# Antibody Mutations at the Surface of a Geobacter DUF1737 Protein

The target is a DUF1737 domain-containing protein from Geobacter.

Target sequence: MYRTILCSTGNPDHGQYVAVSPSAVAKVKSIEDAVTACREYISEWDLGGGNWCGDAGKVFLSDKLVARIAYNGKVLQEQ

Starting antibody Fv, with heavy chain (HC) and light chain (LC) each numbered sequentially: VH: QVQLQESGPGLVAPSQSLSITCTVSGFSLTNSVVNWVRQPPGKGLEWLGMILFDGGTTYNSALKSRLSISKDNSKSQVFLKMNSLHTDDTARYYCARLLLLWLDYWGQGTTLTVSS VL: DIVLTQSPASLSASVGETVTITCRASGNLGLRLAWYQQKQGKSPQLLVYYVSSLEDGVPSRFSGSGSGTQYSLKINSLQPEDFGSYYCQHIRNKVITFGGGTKLEIK

Structure prediction before any mutation:
């Protein structure tokens, strides 16, 4: 079971100084589902690229970071 | 440690207004989304609305003209107001926290009876 | 708005049986579907999120599946504590929709 971090960072250019969406670590069954979960979360909370920073989109398997999901849904593999 | 607790009037006459308070603890309303859900006796769950981090709101479209949700971040309270009550507004009223896209913590609910 | 139709509306089953509850949607939900359990006289509790992910503490006899417009909750080897009502839930554009519910009675 993979875990992905779904969160947002406030964008001061839009008057946001704290997170703008509820966040947590979600369990998903695959990296493909992590991509879908990230894309759906970004869409639901109207996040911009400036909101998708830091830990957002990190994917863990057995507590190891294995991927990051970019704002556009691209999988950035970890070595 | 996360808790939500509803308090309201219990019994109200038709055509009057409802005011229910949700008091939260273990988390901050400045970075949380809280929802209101009701359940008529023996029936299913009906979502009423939510209040966002910044105070923005969305409502069940069928009830929108009668609903108002507000909050006081410093008091850790969320308020539900509903006007022009009918007997079919009799229900148990819940507040619940939205985590990601789901309601992870619910209050125990408070019963409203609208009796003519 | 998305409409969620659950079936059956009610069912009775014996301890040890396997049951399946369905949630049919008026449009594609993707992964944005959850299941809640409400035991008699209690508040609802999240069971399953993202279609198939079990909330912490939920027994493995529960499983969620589905895609597109058809979703299911399966309960293997029913236990006495599983009786109650089950609801599917979707969210889109900050609007939450619940299914009509399924009442599960244990004999």
């Amino acid at each position: 079971m993979y875990r992905t971090i779904l969160c947002s960072t406030g964008n001061p250019d839009h008057g946001q100084y704290v997170a703008v969406s509820p966040s947590a670590v979600a369990k998903v069954k695959s990296i493909e589902d992590a991509v879908t979960a990230c894309r759906e979360y970004i869409s639901e909370w109207d996040l911009g690229g400036g909101n998708w920073c830091g830990d957002a989109g990190k994917v863990f398997l057995s507590d190891k970071l294995v991927a990051r999901i970019a704002y556009n849904g691209k999988v950035l593999q970890e070595q | 440690q996360v808790q939500l607790q509803e308090s309201g009037p219990g019994l109200v006459a038709p055509s009057q207004s409802l005011s229910i308070t949700c008091t939260v603890s273990g988390f901050s309303l400045t970075n949380s989304v809280v929802n209101w859900v009701r359940q008529p006796p023996g029936k299913g769950l009906e979502w009423l609305g939510m209040i966002l981090f910044d105070g923005g709101t969305t409502y069940n479209s069928a009830l929108k003209s009668r609903l108002s949700i507000s909050k006081d971040n410093s008091k850790s309270q969320v308020f539900l107001k509903m006007n022009s009550l009918h007997t079919d507004d009799t229900a148990r009223y819940y507040c619940a926290r939205l985590l990601l896209l789901w309601l992870d913590y619910w209050g125990q609910g408070t019963t409203l009876t609208v009796s003519s | 708005d998305i409409v969620l139709t659950q079936s059956p509306a009610s069912l009775s089953a014996s301890v040890g049986e396997t049951v399946t509850i369905t949630c049919r949607a008026s449009g594609n939900l993707g992964l944005r579907l959850a299941w809640y359990q409400q035991k008699q006289g209690k508040s609802p509790q999240l069971l399953v999120y993202y279609v198939s992910s079990l909330e912490d503490g939920v027994p493995s006899r529960f499983s969620g599946s589905g895609s597109g417009t058809q979703y299911s909750l399966k309960i293997n080897s029913l236990q006495p504590e599983d009786f109650g009502s089950y609801y599917c839930q979707h969210i889109r554009n900050k609007v939450i929709t619940f299914g009509g519910g399924t009442k599960l009675e244990i004999k």

All structures and binding changes described here are computed predictions, not experimental observations.

## 1. LC Y49→I, Y50→L and S52→R

The first variant combined LC Y49→I, Y50→L and S52→R, in and beside CDR-L2, and was predicted to bind worse than the starting design.

LC Y49, a framework residue, had rested against A26 and K27 on a target strand and hydrogen-bonded to the K27 backbone. Isoleucine, which has no hydroxyl, held no steady contact. LC Y50 had covered target L6, A26 and A37, whereas leucine reached only T36. LC R52 did form a salt bridge with target D33, but this probably could not repay the loss of the tyrosines. The starting design remained the running best.

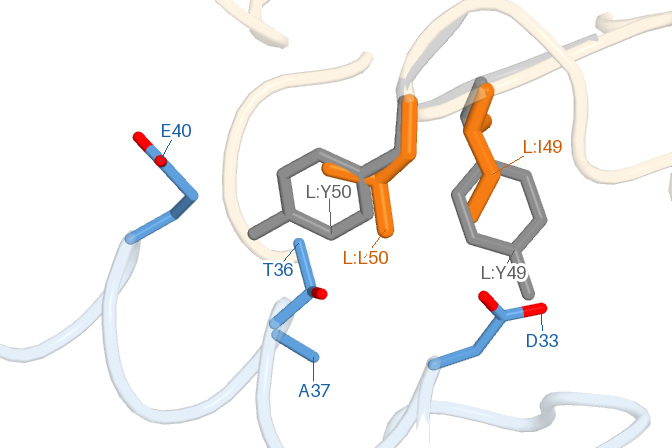
LC Y50→L and Y49→I near target D33, T36, A37 and E40, with the old binder laid onto the new pose; in the close-ups, old side chains are gray, new ones orange and target residues blue. Here and below, any dashes link polar atoms that lie close in one sampled model; the text counts only contacts that most of the models share.

## 2. HC L99→I with LC S52→Y and I91→A

With HC L99→I, LC S52→Y and LC I91→A together, computed binding went up.

In CDR-L2, serine 52 had only grazed target K29. Tyrosine lay against M1, V28 and K29 and hydrogen-bonded to D33 and the K29 backbone. Its ring offers a broad packing surface with a polar tip, which suits such a mixed patch. HC I99 in CDR-H3 kept leucine's contact with target A24, while LC A91 in CDR-L3 gave up the contact with E44.

The tyrosine was the likeliest source of the gain, although this variant did not isolate it. All three mutations were carried into the new running best.

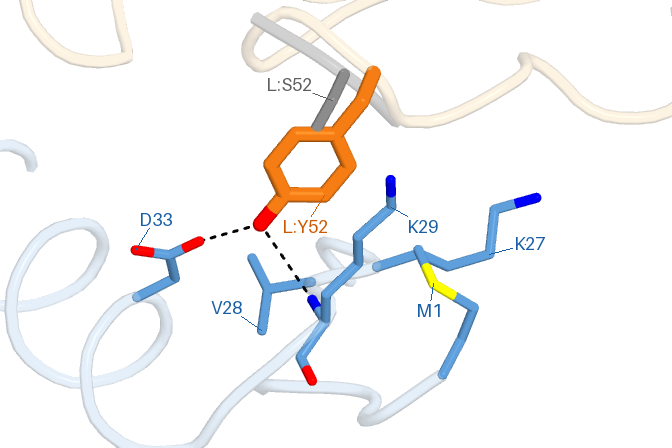
LC S52→Y with target M1, K27, V28, K29 and D33.

## 3. LC Y52→K

LC Y52→K was predicted to be severely damaging.

No reliable binding pose emerged, so the lysine's contacts could not be read. Lysine might in principle pair with target D33, but its flexible chain is a poor substitute for a ring spread over M1, V28 and K29. Its charge may also have been unwelcome near target K27 and K29. The running best kept its tyrosine.

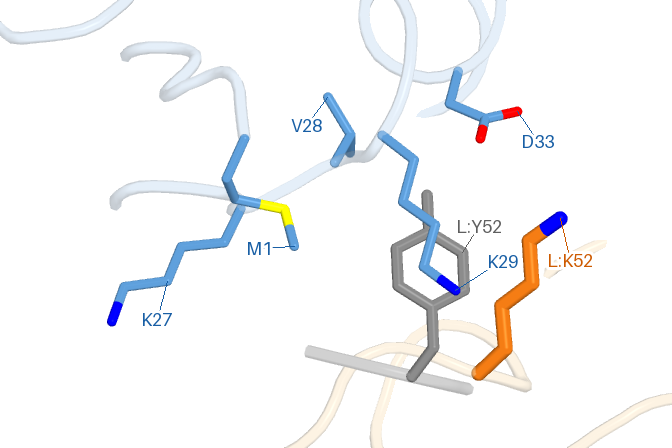
LC Y52→K with target M1, K27, V28, K29 and D33.

## 4. LC Y52→L

Under LC Y52→L, the modelled interface deteriorated sharply.

Again the complex could not be placed with confidence. Leucine is hydrophobic, but it is shorter than tyrosine and its side chain cannot hydrogen-bond to target D33 or the K29 backbone. Together with the lysine result, this suggested that the running best relied on the ring, the hydroxyl or both. LC Y52 stayed.

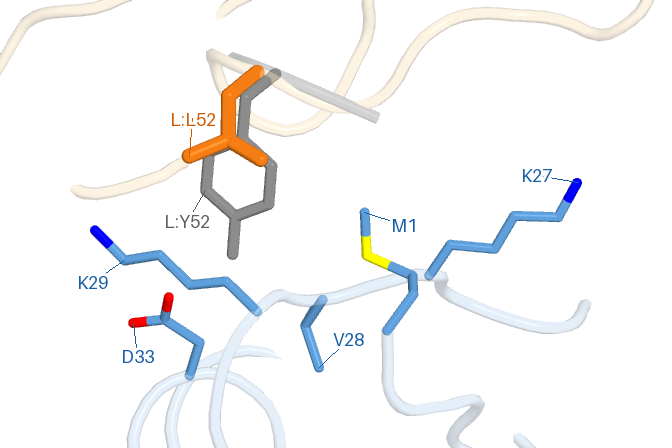
LC Y52→L with target M1, K27, V28, K29 and D33.

## 5. HC F53→I and L98→F with LC R32→D

A variant carrying HC F53→I, HC L98→F and LC R32→D was predicted to bind far worse.

Its pose was too uncertain to interpret. In the running best, HC F53 in CDR-H2 covered the target stretch from A19 to P22, HC L98 in CDR-H3 touched W45, and LC R32 in CDR-L1 formed salt bridges with E40 and E44. An aspartate facing those glutamates would be expected to repel them, though reshaping either HC side chain could also have contributed. None of the mutations was kept.

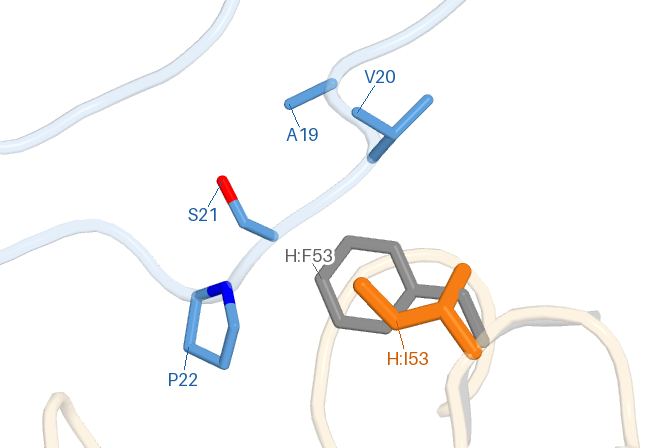
HC F53→I near target A19, V20, S21 and P22, with the variant laid onto the earlier design's pose.

## 6. LC L31→N

Computed binding went down steeply with LC L31→N.

This CDR-L1 leucine had leaned on D33 and T36 of the target helix, and the asparagine variant yielded no dependable pose. Even polar residues expose carbon surfaces that a leucine can cover. An amide of similar size probably filled that role poorly and would be costlier to remove from water. The running best was unchanged.

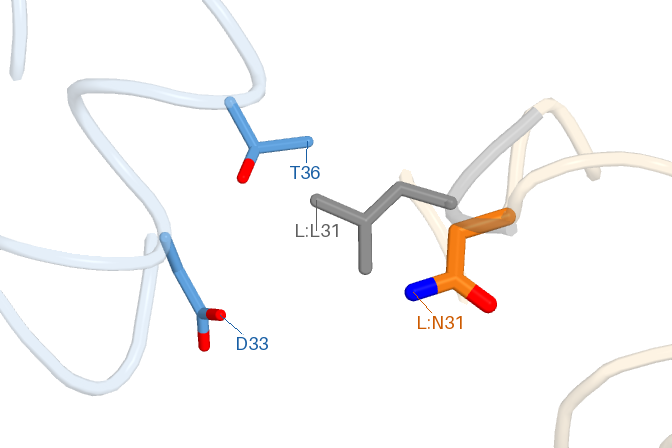
LC L31→N with target D33 and T36.

## 7. HC L101→G with LC R32→K and Y49→R

The combination of HC L101→G, LC R32→K and LC Y49→R was predicted to be highly damaging.

Glycine in CDR-H3 lost the leucine's packing against target E44. LC K32 still touched E40 and paired with E44, but lacked arginine's salt bridge to E40. LC R49 merely brushed V25, giving up the tyrosine's hold on A26 and K27, and the backbone hydrogen bond from LC L54 to target K27 also disappeared. With every mutated site losing something, no single cause could be assigned, and the variant was discarded.

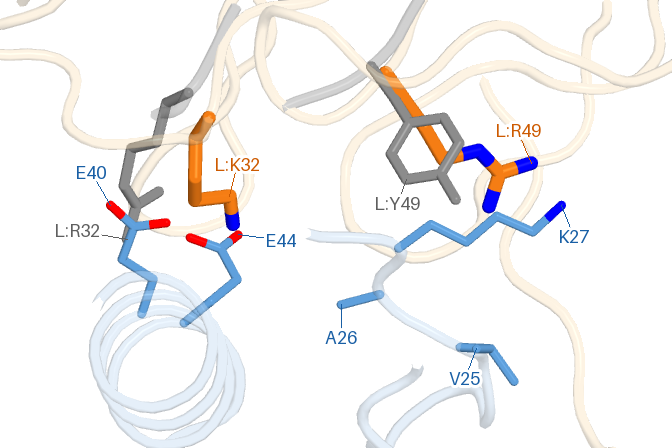
LC R32→K and Y49→R with target V25, A26, K27, E40 and E44.

## 8. LC S53→T

LC S53→T was predicted to be tolerated, leaving computed binding about the same.

Threonine preserved this CDR-L2 serine's contact with target K27, including the hydrogen bond to its backbone, and added packing against M1. Elsewhere, LC Y50 reached target V28 and the LC L31 backbone bonded to E40, while HC V33, HC L98 and LC Y49 lost touch with P22, W45 and A26, respectively. These gains and losses may have cancelled. The running best retained serine.

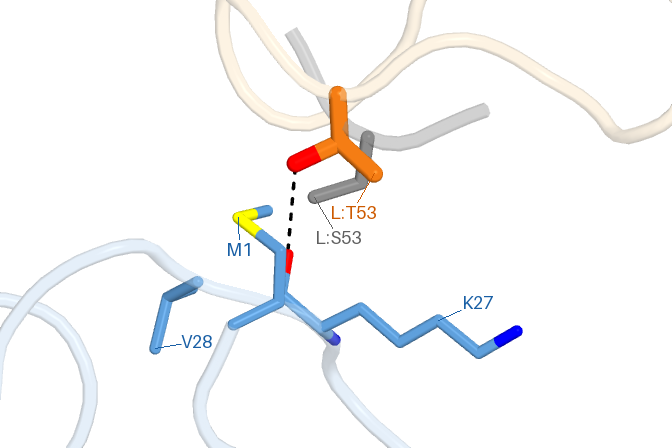
LC S53→T with target M1, K27 and V28.

## 9. LC K94→N

After LC K94→N, the design was predicted to bind much worse.

The CDR-L3 lysine had lain against target W45, formed a salt bridge with D46 and hydrogen-bonded to the E44 backbone. Asparagine retained only the bond from its own backbone to E44, and LC Y49 also came away from A26 and K27. Lysine's long carbon chain and terminal charge apparently suited a tryptophan beside an acid, and a short, neutral amide offered neither. LC K94 was retained.

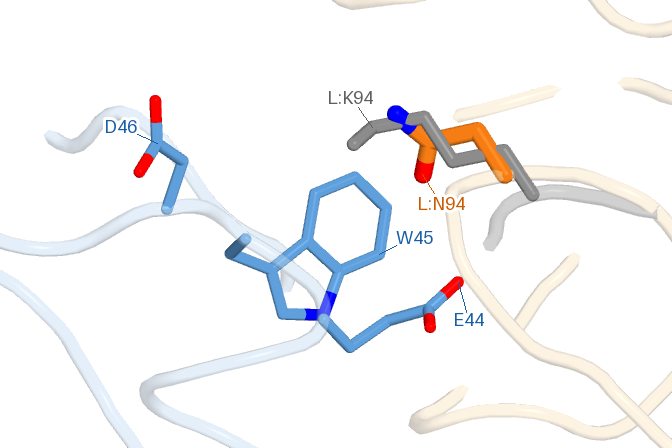
LC K94→N with target E44, W45 and D46.

## 10. LC R32→H

The modelled interface deteriorated greatly with LC R32→H.

Histidine still touched target E40 and hydrogen-bonded to it, but the salt bridges to E40 and E44 were gone, as was LC Y49's packing on A26 and K27. Histidine is shorter than arginine and mostly uncharged at neutral pH. This single mutation suggested that the acidic helix face favored a long, positive side chain, consistent with the earlier aspartate variant. Arginine stayed in the running best.

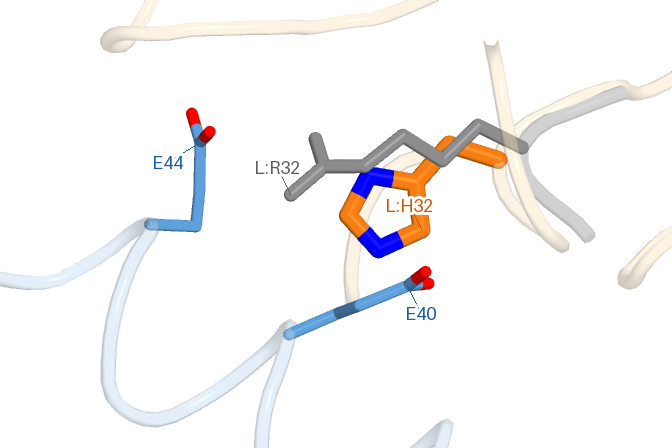
LC R32→H with target E40 and E44.

## 11. HC L98→K with LC S53→L and L54→V

When HC L98→K, LC S53→L and LC L54→V were introduced together, computed binding went down drastically.

There was no trustworthy pose to examine. Lysine placed a charge where HC L98 had packed against target W45, and leucine removed the LC S53 hydroxyl that could bond to the K27 backbone. LC L54 had bonded to K27 through its backbone, which valine could do only if the local shape held. Any of these might have mattered, and none was carried forward.

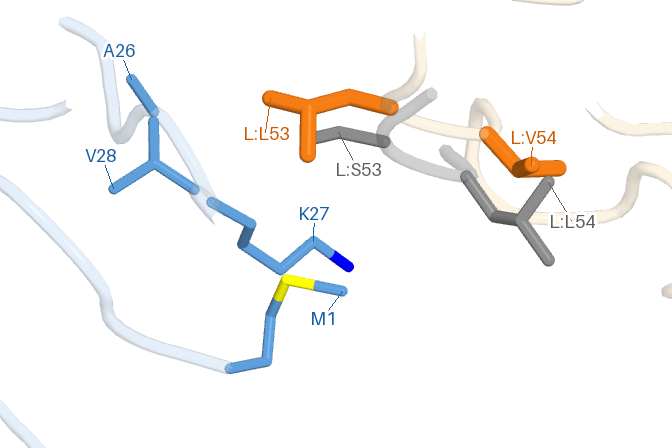
LC S53→L and L54→V with target M1, A26, K27 and V28.

## 12. HC L101→F

On its own, HC L101→F was predicted to be advantageous.

Leucine had touched only target E44, whereas phenylalanine spanned E40 and E44, one helical turn apart. The broader ring probably covered the carbon portions of these glutamates more fully, in keeping with the lost packing in the glycine variant.

Other contacts shifted too. HC F53 gained target W45 and lost A19, HC L98 left W45, and HC V33 left P22. LC Y50 reached V28, and the LC L31 backbone bonded to E40. This variant became the running best.

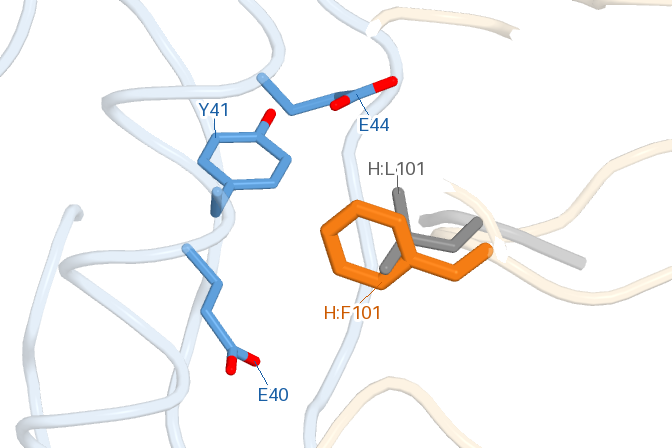
HC L101→F with target E40, Y41 and E44.

## 13. LC S53→T alongside HC F101

LC S53→T was tried again, now with HC F101 present, and the modelled interface improved.

Threonine once more kept the hydrogen bond to the target K27 backbone and added packing against M1, plausibly through its extra methyl group. This time no contacts were lost elsewhere, which may explain the difference from variant 8. A mutation's predicted value can thus depend on the rest of the design. LC T53 joined the running best.

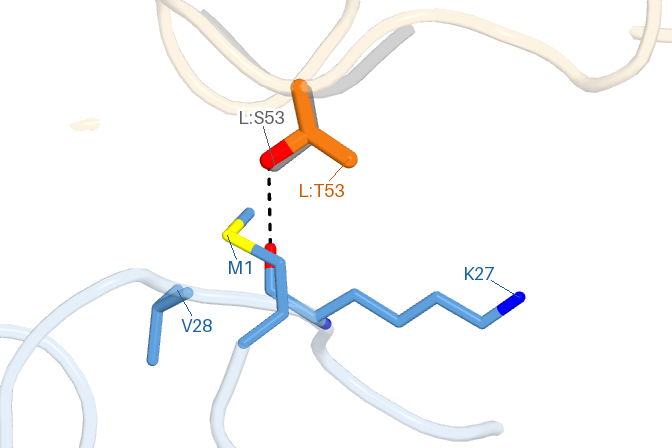
LC S53→T with target M1, K27 and V28.

## 14. LC N93→K

Computed binding was essentially unchanged by LC N93→K.

Both asparagine and lysine at this CDR-L3 position hydrogen-bonded to target E44 through their backbone, and the new charge formed no salt bridge. A main-chain contact can survive a change of side chain, which probably explains the tolerance. The running best kept asparagine.

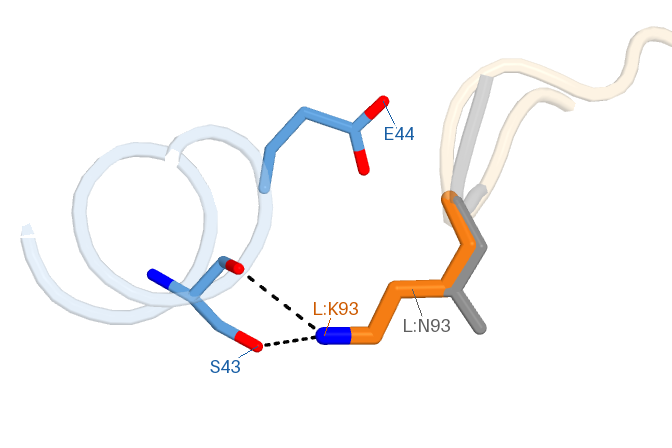
LC N93→K with target S43 and E44.

## 15. LC Y50→A

The LC Y50→A variant was predicted to bind worse.

Tyrosine had bridged target A26 and V28 on the strand and A37 on the helix, whereas alanine made no lasting contact. New packing of LC L31 on A37 and HC L52 on W45 apparently did not compensate. As the leucine in variant 1 had also hinted, this hydrophobic patch seemed to favor a large ring. The mutation was dropped.

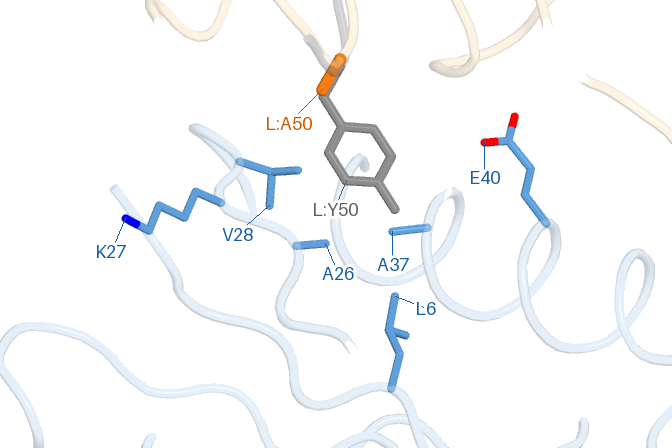
LC Y50→A with target L6, A26, K27, V28, A37 and E40.

## The best design and what this target favors

The best design overall was variant 13, carrying HC L99→I and L101→F with LC S52→Y, S53→T and I91→A. It had a confidently modelled interface and was predicted to bind far better than the starting design.

Final sequences: VH: QVQLQESGPGLVAPSQSLSITCTVSGFSLTNSVVNWVRQPPGKGLEWLGMILFDGGTTYNSALKSRLSISKDNSKSQVFLKMNSLHTDDTARYYCARLILFWLDYWGQGTTLTVSS VL: DIVLTQSPASLSASVGETVTITCRASGNLGLRLAWYQQKQGKSPQLLVYYVYTLEDGVPSRFSGSGSGTQYSLKINSLQPEDFGSYYCQHARNKVITFGGGTKLEIK

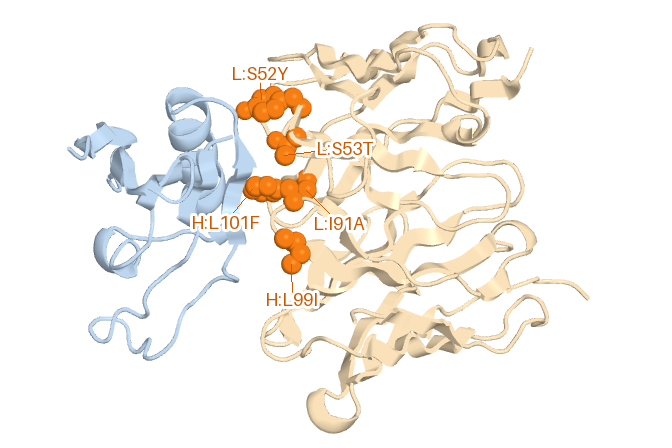
The whole final complex, with the target in pale blue, the binder in pale orange and side chains that differ from the start as orange spheres.

Along the target strand and its neighbors, the predictions favored tyrosine at LC 50 over A26, V28 and A37, and tyrosine at LC 52 to cover M1, V28 and K29 while bonding to D33. LC 53 suited a small hydroxyl-bearing residue facing the K27 backbone, preferably threonine once HC F101 was present.

Along the target helix, they favored leucine at LC 31 against D33 and T36, arginine at LC 32 by E40, phenylalanine at HC 101 across E40 and E44, and lysine at LC 94 against W45. LC 93 bonded through its backbone and accepted either asparagine or lysine. HC F53 on V20 to P22 and W45, and HC L100 on L6, A24 and Y41, supplied further hydrophobic packing, though neither was tested alone.

The predictions argued against replacing the tyrosines at LC 50 and 52 with non-aromatic residues, putting a polar amide at LC 31, or exchanging the long, positive side chains at LC 32 and 94 for shorter, neutral ones.